Substitutions in an antibody Fv modelled against ribonuclease VapC

The target is ribonuclease VapC from Acidobacteriota. The site spans several helices, neighbouring loops and a short strand, along with the N-terminal tail. All structures and binding outcomes here are computed rather than measured.

Target sequence: MSVGRKPSVSSPVVLDTSAIVALLDEEPGADLVRSVIFNAAISAVTLAEAYSILSKRGQDGIAALSEIRFAIEHVIPFTEDQAETAGALRGPTKHAGLSLGDRACIALAIALGVELYTADRIWATLNLPCTIKLIR

Starting Fv: VH: EVQLVESGGGLVQPKGSLKLSCAASGFTFSDVWPNWVRQAPGKGLEWVARIRNKSSFYVTYYADSVKDRFTISRDDSQSMLYLQMNNLKTEDTAMYYCVRNHFEYWGQGTSVTVSS VL: DIQMTQSPASLSASVGETVTITCRASGNIRFFVAWFQQKQGKSPQLLVYNINILADGVPSRFSGSGSGTQYSLKINSLQPEDFGSYYCQHNSDPSTTFGGGTKLEIK

A model of the two together, with the target as the first chain:
């Protein structure tokens, strides 16, 4: 019989790149991200975006990337089904300028049926088929 | 509902071998990076080993005190974690715990005594 | 590896008192500091993770704090069930480091 006190059992939330960066840069909303990061899932595309941003920061960025990979239990491959969803999201999100990476993140949250945490306020205005949680 | 159940502990002589098992349930074991932690009688906690998941190529890490003597392994199809302990020493006497990657769930432990 | 130097090694206190246990890290830590409580004969239990986030079911009289190399666990208004051992932890890739522990005893 195990002994434990949560932070979590398998009930993830999805983080986008802005939420991850907010945590690392101690931006407004960082405390909320810190409280859920052990219960987070991210798209492999989001990990690639975070890696691109953080690797430009030299050794500090490399250390931060290691922490992100260690903290986040679930990194989810970008699948053909998710690609179809991300493609279908282009029309409804084109006016807001969402990139393919943004749509891949949203496609993951849709596929898992979970909340998506973001610092980008415009996502909450887009009537997306997943629940958007603003971190700030 | 999360369970980690260790087994395989016991009394063994110095230079002997023992294999510990940990049965996991209530979560997706194949996603986690589980650990072994030990605690000698009356002493503090000592991390022993960690194994990454399949997508991280099952890479293993060991405390210096057990390196080259202990081998951590896993069977994701059966949700099992293992610790093969070879060339045991009296200082390996401890309670051994199976622990999830964020240390939020611990097994109850299995006791290993290394004594002549 | 970052070492955690925990103090004090033992502490005697009365019910109702407030106590603080500290850990000094050998290098700067970003946020993966945790605190564990261990009752005699039982497995450790998570109290605080990521510096100051209480685990589910932990009373609000517990709090964590710190930054850089200095981290603390504070217990307000000690209760009889709070006596036992406490450990700080830095959890990282590839390894984990625990402080040496603090035995909290009734005075």
């Amino acid at each position: 019989m195990s002994v434990g006190r949560k932070p979590s059992v398998s009930s993830p939330v999805v983080l986008d790149t802005s939420a991850i960066v907010a945590l690392l840069d101690e931006e407004p909303g960082a405390d909320l991200v810190r409280s859920v990061i052990f219960n987070a899932a991210i798209s492999a595309v989001t990990l690639a975006e975070a890696y691109s941003i953080l690797s430009k920061r030299g050794q500090d960025g490399i250390a931060a990337l290691s922490e992100i990979r260690f903290a986040i239990e679930h990194v989810i491959p970008f699948t053909e089904d998710q690609a179809e969803t991300a493609g279908a999201l282009r029309g409804p999100t084109k006016h807001a300028g969402l990139s393919l990476g943004d749509r891949a993140c949203i496609a993951l949250a849709i596929a898992l049926g979970v909340e998506l945490y973001t610092a980008d306020r415009i996502w909450a205005t887009l009537n997306l088929p997943c629940t958007i949680k603003l971190i700030r | 509902e999360v369970q980690l159940v260790e087994s395989g502990g016991g009394l063994v002589q110095p230079k002997g071998s023992l294999k510990l098992s940990c049965a996991a349930s209530g979560f997706t074991f194949s996603d986690v990076w589980p650990n072994w932690v030990r605690q000698a009688p009356g002493k503090g906690l000592e991390w022993v080993a960690r194994i990454r998941n399949k997508s991280s190529f099952y890479v293993t890490y060991y405390a210096d005190s057990v390196k080259d003597r202990f081998t951590i392994s896993r069977d994701d199809s059966q949700s099992m974690l293992y610790l093969q302990m070879n060339n045991l020493k009296t200082e390996d006497t401890a309670m051994y715990y199976c622990v999830r990657n964020h240390f939020e769930y611990w097994g109850q432990g299995t006791s290993v005594t290394v004594s002549s | 590896d970052i070492q955690m130097t925990q103090s004090p090694a033992s502490l005697s206190a009365s019910v109702g008192e407030t106590v603080t246990i500290t850990c000094r890290a050998s290098g700067n830590i970003r946020f993966f500091v945790a605190w564990f409580q261990q009752k005699q004969g039982k497995s450790p239990q998570l109290l605080v993770y990521n510096i100051n986030i209480l685990a589910d079911g932990v009373p609000s009289r517990f709090s964590g704090s710190g930054s850089g190399t200095q981290y603390s666990l504070k217990i307000n208004s000690l209760q009889p069930e709070d006596f036992g051992s406490y450990y700080c932890q830095h959890n990282s890739d590839p390894s984990t480091t625990f402080g040496g522990g603090t035995k909290l005893e009734i005075k």

The prefixes H: and L: mark the binder's heavy and light chains, and unprefixed residues belong to the target. Numbering is sequential along each chain. Each variant is built on, and compared with, the best design so far, called the incumbent.

1. The first variant has tyrosine in place of H:Arg50, a CDR-H2 residue that grazes Phe70. The predicted outcome is a loss of binding. The tyrosine packs against Phe70, but L:Ser43 loses Val3 and L:Tyr49 loses its hydrogen bond to Ser35, which may outweigh the aromatic contact.

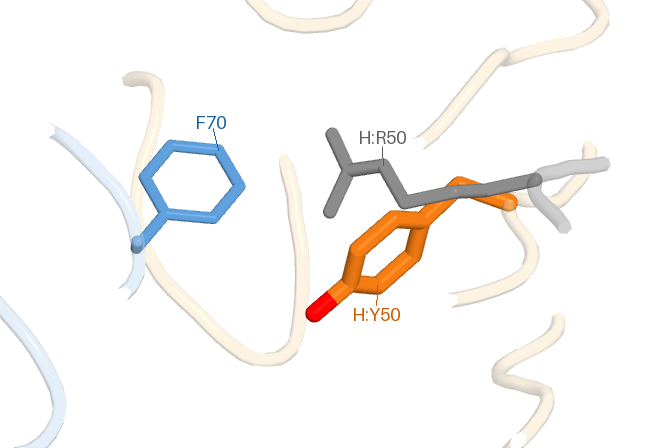
Tyrosine in place of H:Arg50 beside Phe70, with the old side chain gray, the new one orange and target residues blue. Dashes in these pictures mark polar contacts in a single prediction; a bond that most other predictions lack is treated as absent in the text.

2. Arginine goes in place of H:His102, which reaches from CDR-H3 to pack on Phe38 and Ala71 and hydrogen-bond to the Ala71 backbone. Against the incumbent, this variant is predicted to bind more weakly. The arginine forms a salt bridge with Glu73, but the Ala71 contacts and H:Arg100's bridge to Glu73 disappear. The longer side chain probably just displaces an existing charge partner.

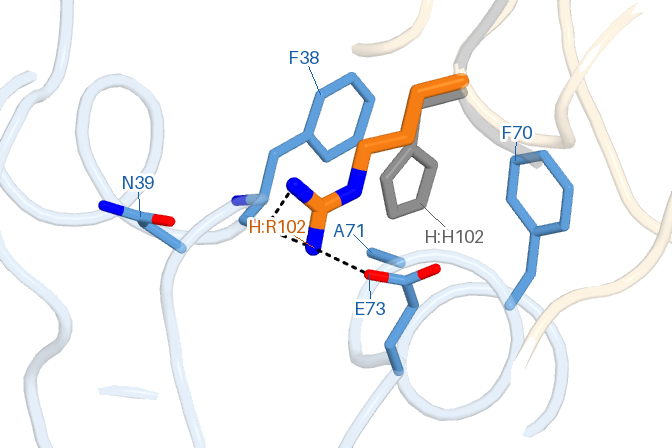
Arginine in place of H:His102, with Phe38, Ala71 and Glu73.

3. This variant has glutamine in place of L:Arg30, tryptophan in place of L:Phe31 and glutamate in place of L:Asp93. The arginine contacts Leu24 and forms a salt bridge with Glu67, the phenylalanine packs on Leu23 and Arg34, and the aspartate lies against Phe70. Of the two designs, the better predicted binder is the incumbent. The tryptophan adds Leu24 and Ile68, but the salt bridge goes, the pose shifts and three backbone hydrogen bonds to the tail are lost. No single substitution can be blamed.

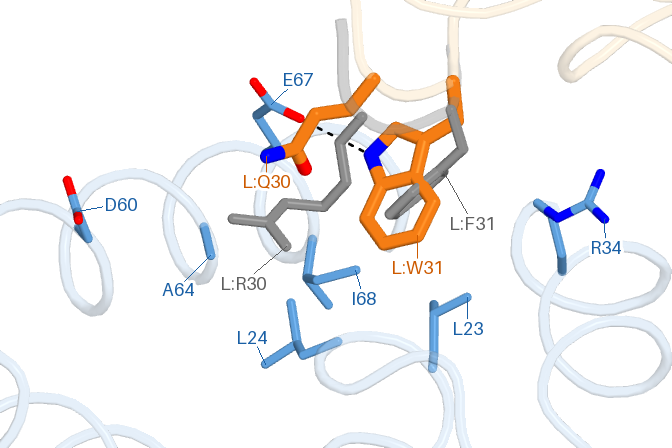
Tryptophan in place of L:Phe31 and glutamine in place of L:Arg30, with Leu23, Leu24, Arg34, Glu67 and Ile68.

4. Isoleucine in place of L:Arg30, the CDR-L1 partner of Glu67, accompanies phenylalanine in place of L:Ile51, which brushes Arg34. Predicted affinity roughly matches the incumbent's. The isoleucine packs on Ala64 and Glu67, and the phenylalanine on Arg34. In a shifted pose, new packing may offset the lost salt bridge and tail hydrogen bonds.

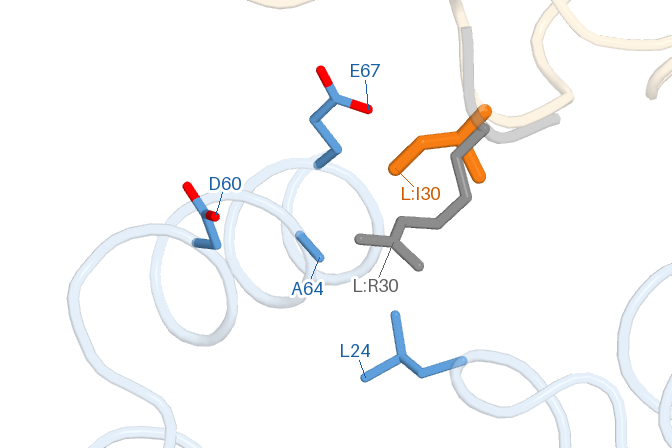
Isoleucine in place of L:Arg30, with Leu24, Ala64 and Glu67.

5. Proline goes in place of H:Tyr105, L:Ile51 and L:Ser92, which lightly touch the tail, Arg34 and Phe70, respectively. The combination is predicted to strongly disfavor complex formation. No reliable pose emerges. Proline restricts the backbone and removes its amide hydrogen, so one or more loops may be distorted.

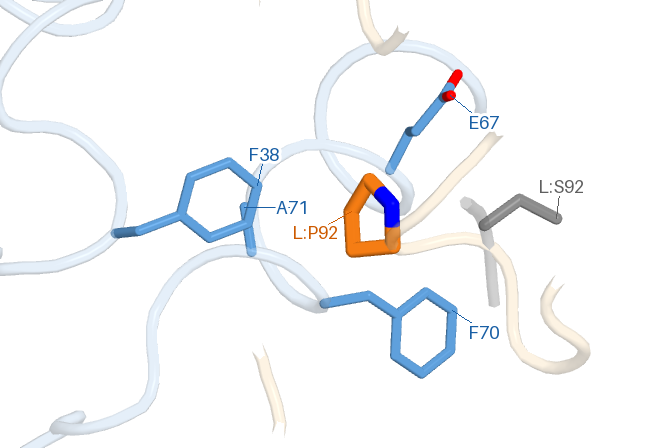
Proline in place of L:Ser92, with Glu67, Phe70 and Ala71.

6. Tyrosine in place of H:Asn101 joins glutamine in place of L:Arg30 and phenylalanine in place of L:Asn52. The heavy-chain asparagine skims Phe70 and Glu73, the arginine holds Leu24 and Glu67, and the light-chain asparagine skims Arg34. The predicted outcome is a large loss of binding. The complex cannot be placed with confidence, so contacts offer no explanation, though two added rings could crowd the interface.

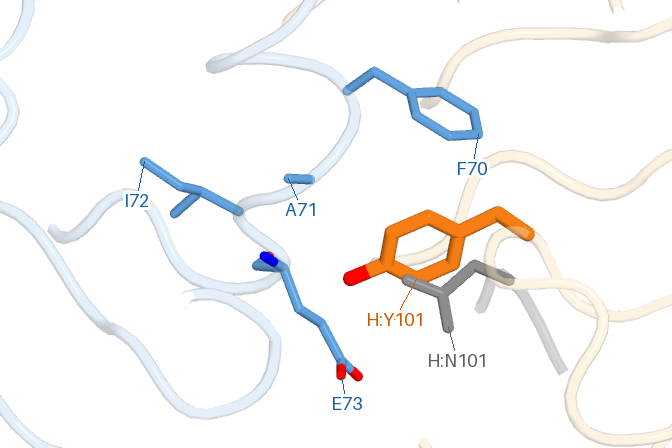
Tyrosine in place of H:Asn101, with Phe70, Ala71 and Glu73.

7. Proline goes in place of H:Ser55, which grazes Arg69 from CDR-H2, and glutamate in place of L:Pro94, a CDR-L3 residue without a stable target contact. This variant is predicted to bind more tightly and becomes the incumbent, carrying both substitutions forward. Neither new residue touches the target consistently, so the contacts do not explain the gain. A change in loop shape is one possibility.

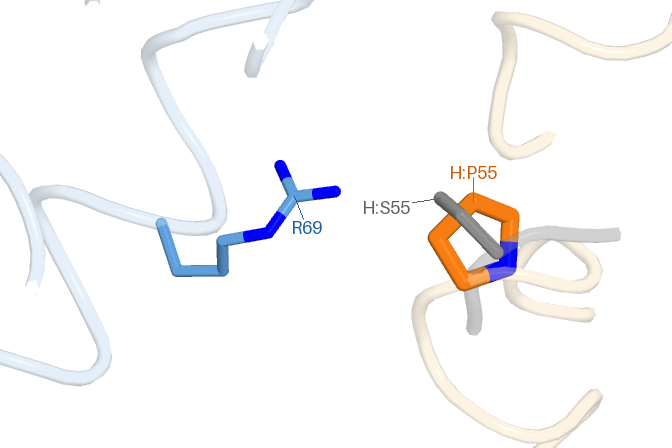
Proline in place of H:Ser55, with Arg69.

8. Glutamate alone goes in place of L:Asp93, which now hydrogen-bonds to Ser66 and packs on Ser66 and Phe70. The better predicted binder is the variant, which becomes the incumbent. The glutamate keeps only Phe70, but the pose shifts: H:Trp33 gains Ala71 and Glu73, and H:Arg52 bonds to the Phe70 backbone, while H:Arg100 loses Glu73. The benefit probably comes from this reseating and may depend on context, since variant 3 also contains the substitution.

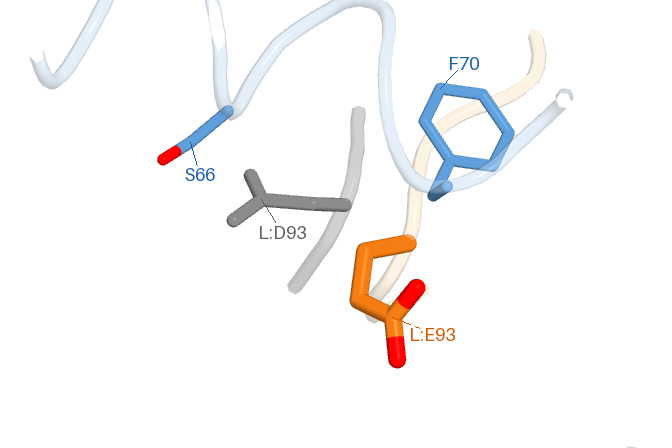
Glutamate in place of L:Asp93, with Ser66 and Phe70.

9. Arginine goes in place of H:Ser56, a CDR-H2 residue with no consistent target contact. Predicted affinity is about level with the incumbent's, and the serine stays. The arginine sits near the like-charged Arg69 and gains no bond, apparently at little net cost.

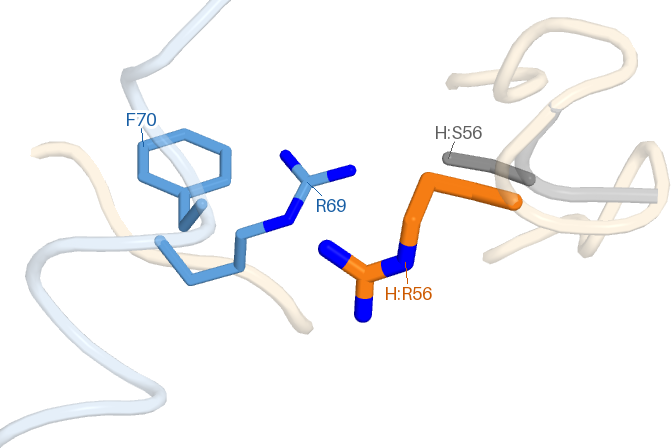
Arginine in place of H:Ser56, with Arg69 and Phe70.

10. Serine goes in place of H:Asn53, also in CDR-H2 and without a lasting contact. The substitution likely disfavors complex formation in the model. The serine hydrogen-bonds to Glu73, but H:His102 loses its bond to that residue, H:Trp33 leaves Ala71 and H:Arg52 stops packing on Phe70. The new bond seems insufficient compensation.

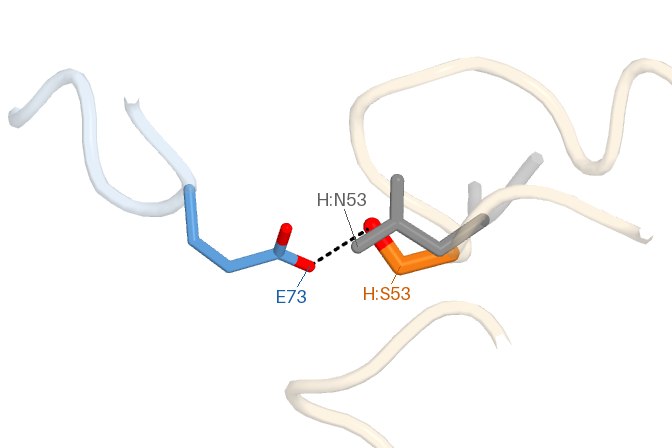
Serine in place of H:Asn53, with Glu73.

11. Methionine goes in place of H:Trp33, which packs on Phe70, Ala71 and Glu73, and valine in place of L:Ile53, which packs on Ser35. The computed outcome is a large loss of binding. The methionine retains only Glu73, the valine has no stable contact, and H:Arg52 releases Phe70. Shrinking side chains on both sides of the site may cost too much packing, although their separate effects are unresolved.

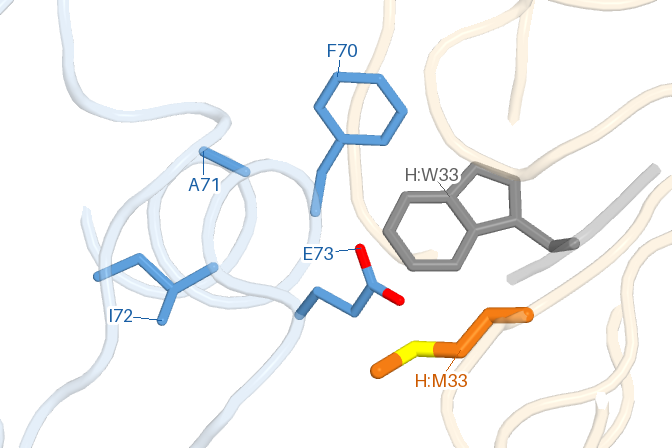
Methionine in place of H:Trp33, with Phe70, Ala71 and Glu73.

12. Tryptophan goes in place of L:Asn50, a CDR-L2 residue that hydrogen-bonds with Arg34 and packs on Arg34 and Phe38. Against the incumbent, the variant is predicted to bind far more weakly. The ring reaches Leu23, Ile37 and Ile68, but the hydrogen bonds vanish and the pose shifts, with L:Arg30 losing its packing on Leu24 and L:Phe31 on Arg34. The position appears to suit a small polar residue better than hydrophobic bulk.

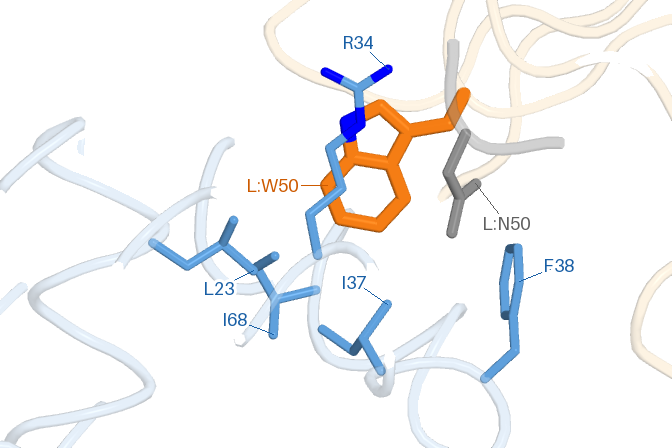
Tryptophan in place of L:Asn50, with Leu23, Arg34, Ile37, Phe38 and Ile68.

13. Methionine in place of H:Trp33 is combined with arginine in place of H:Ser56 and glycine in place of L:Asn91. The tryptophan covers Phe70, Ala71 and Glu73, the serine makes no regular contact, and the asparagine grazes Phe70. The better predicted binder is the variant, which becomes the incumbent. The pose shifts, H:Arg56 hydrogen-bonds to the Arg69 and Ile72 backbones, and H:Arg50 and H:Phe103 pack on Phe70. The methionine and glycine scarcely touch the target and may make room for this arrangement. Given variants 9 and 11, the gain seems to depend on the combination, though glycine is untested alone.

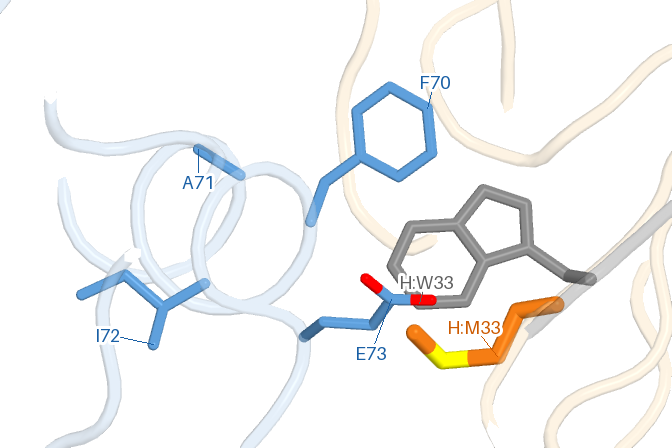
Methionine in place of H:Trp33, with Phe70, Ala71, Ile72 and Glu73.

14. Asparagine goes in place of L:Arg30, which now forms a salt bridge with Asp60 and contacts Leu24, Ala64 and Glu67. Predicted affinity is essentially unchanged, so the arginine stays. The asparagine loses Asp60 but keeps the other three partners and adds a hydrogen bond to Glu67. As in variant 4, positive charge here appears replaceable.

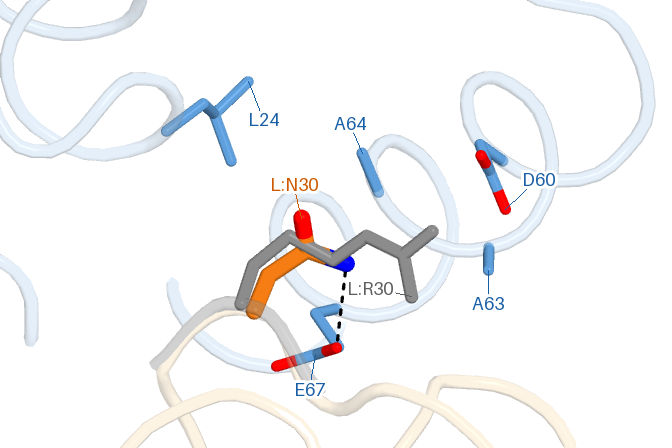
Asparagine in place of L:Arg30, with Leu24, Asp60, Ala64 and Glu67.

The best design overall is variant 13, carrying H:Met33, H:Pro55, H:Arg56, L:Gly91, L:Glu93 and L:Glu94. It is predicted to bind far better than the starting Fv, with a confidently modelled interface.

Final Fv: VH: EVQLVESGGGLVQPKGSLKLSCAASGFTFSDVMPNWVRQAPGKGLEWVARIRNKPRFYVTYYADSVKDRFTISRDDSQSMLYLQMNNLKTEDTAMYYCVRNHFEYWGQGTSVTVSS VL: DIQMTQSPASLSASVGETVTITCRASGNIRFFVAWFQQKQGKSPQLLVYNINILADGVPSRFSGSGSGTQYSLKINSLQPEDFGSYYCQHGSEESTTFGGGTKLEIK

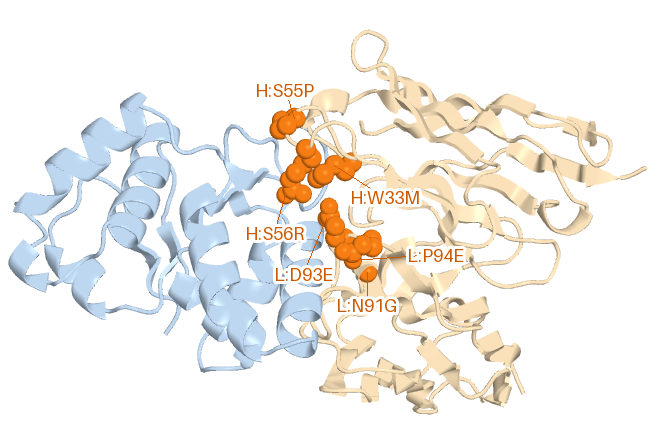
The final complex, with the target pale blue, the binder pale orange and side chains that differ from the start as orange spheres.

The predictions favor aromatic cover of the target's hydrophobic patch: L:Phe31 against Leu23, Leu24, Ile37 and Ile68, with L:Phe32, L:Tyr49, H:His102 and H:Phe103 around Phe38, Phe70 and Ala71. Polar residues line this core. Small L:Asn50 hydrogen-bonds with Arg34, H:Asn101 with Glu73, and H:Arg56 with the backbone of Arg69 and Ile72. The acidic L:Glu93 and L:Glu94 meet Ser66 in the final pose, where the former also pairs with Arg69. At L:30, contact with Ala64 and Glu67 seems more important than charge.

The predictions argue against tryptophan at L:50, arginine at H:102, tyrosine at H:50, serine at H:53 and several loop prolines at once. Each of those single substitutions gains a contact while breaking others, whereas the favored changes appear to work through the fit of the whole Fv.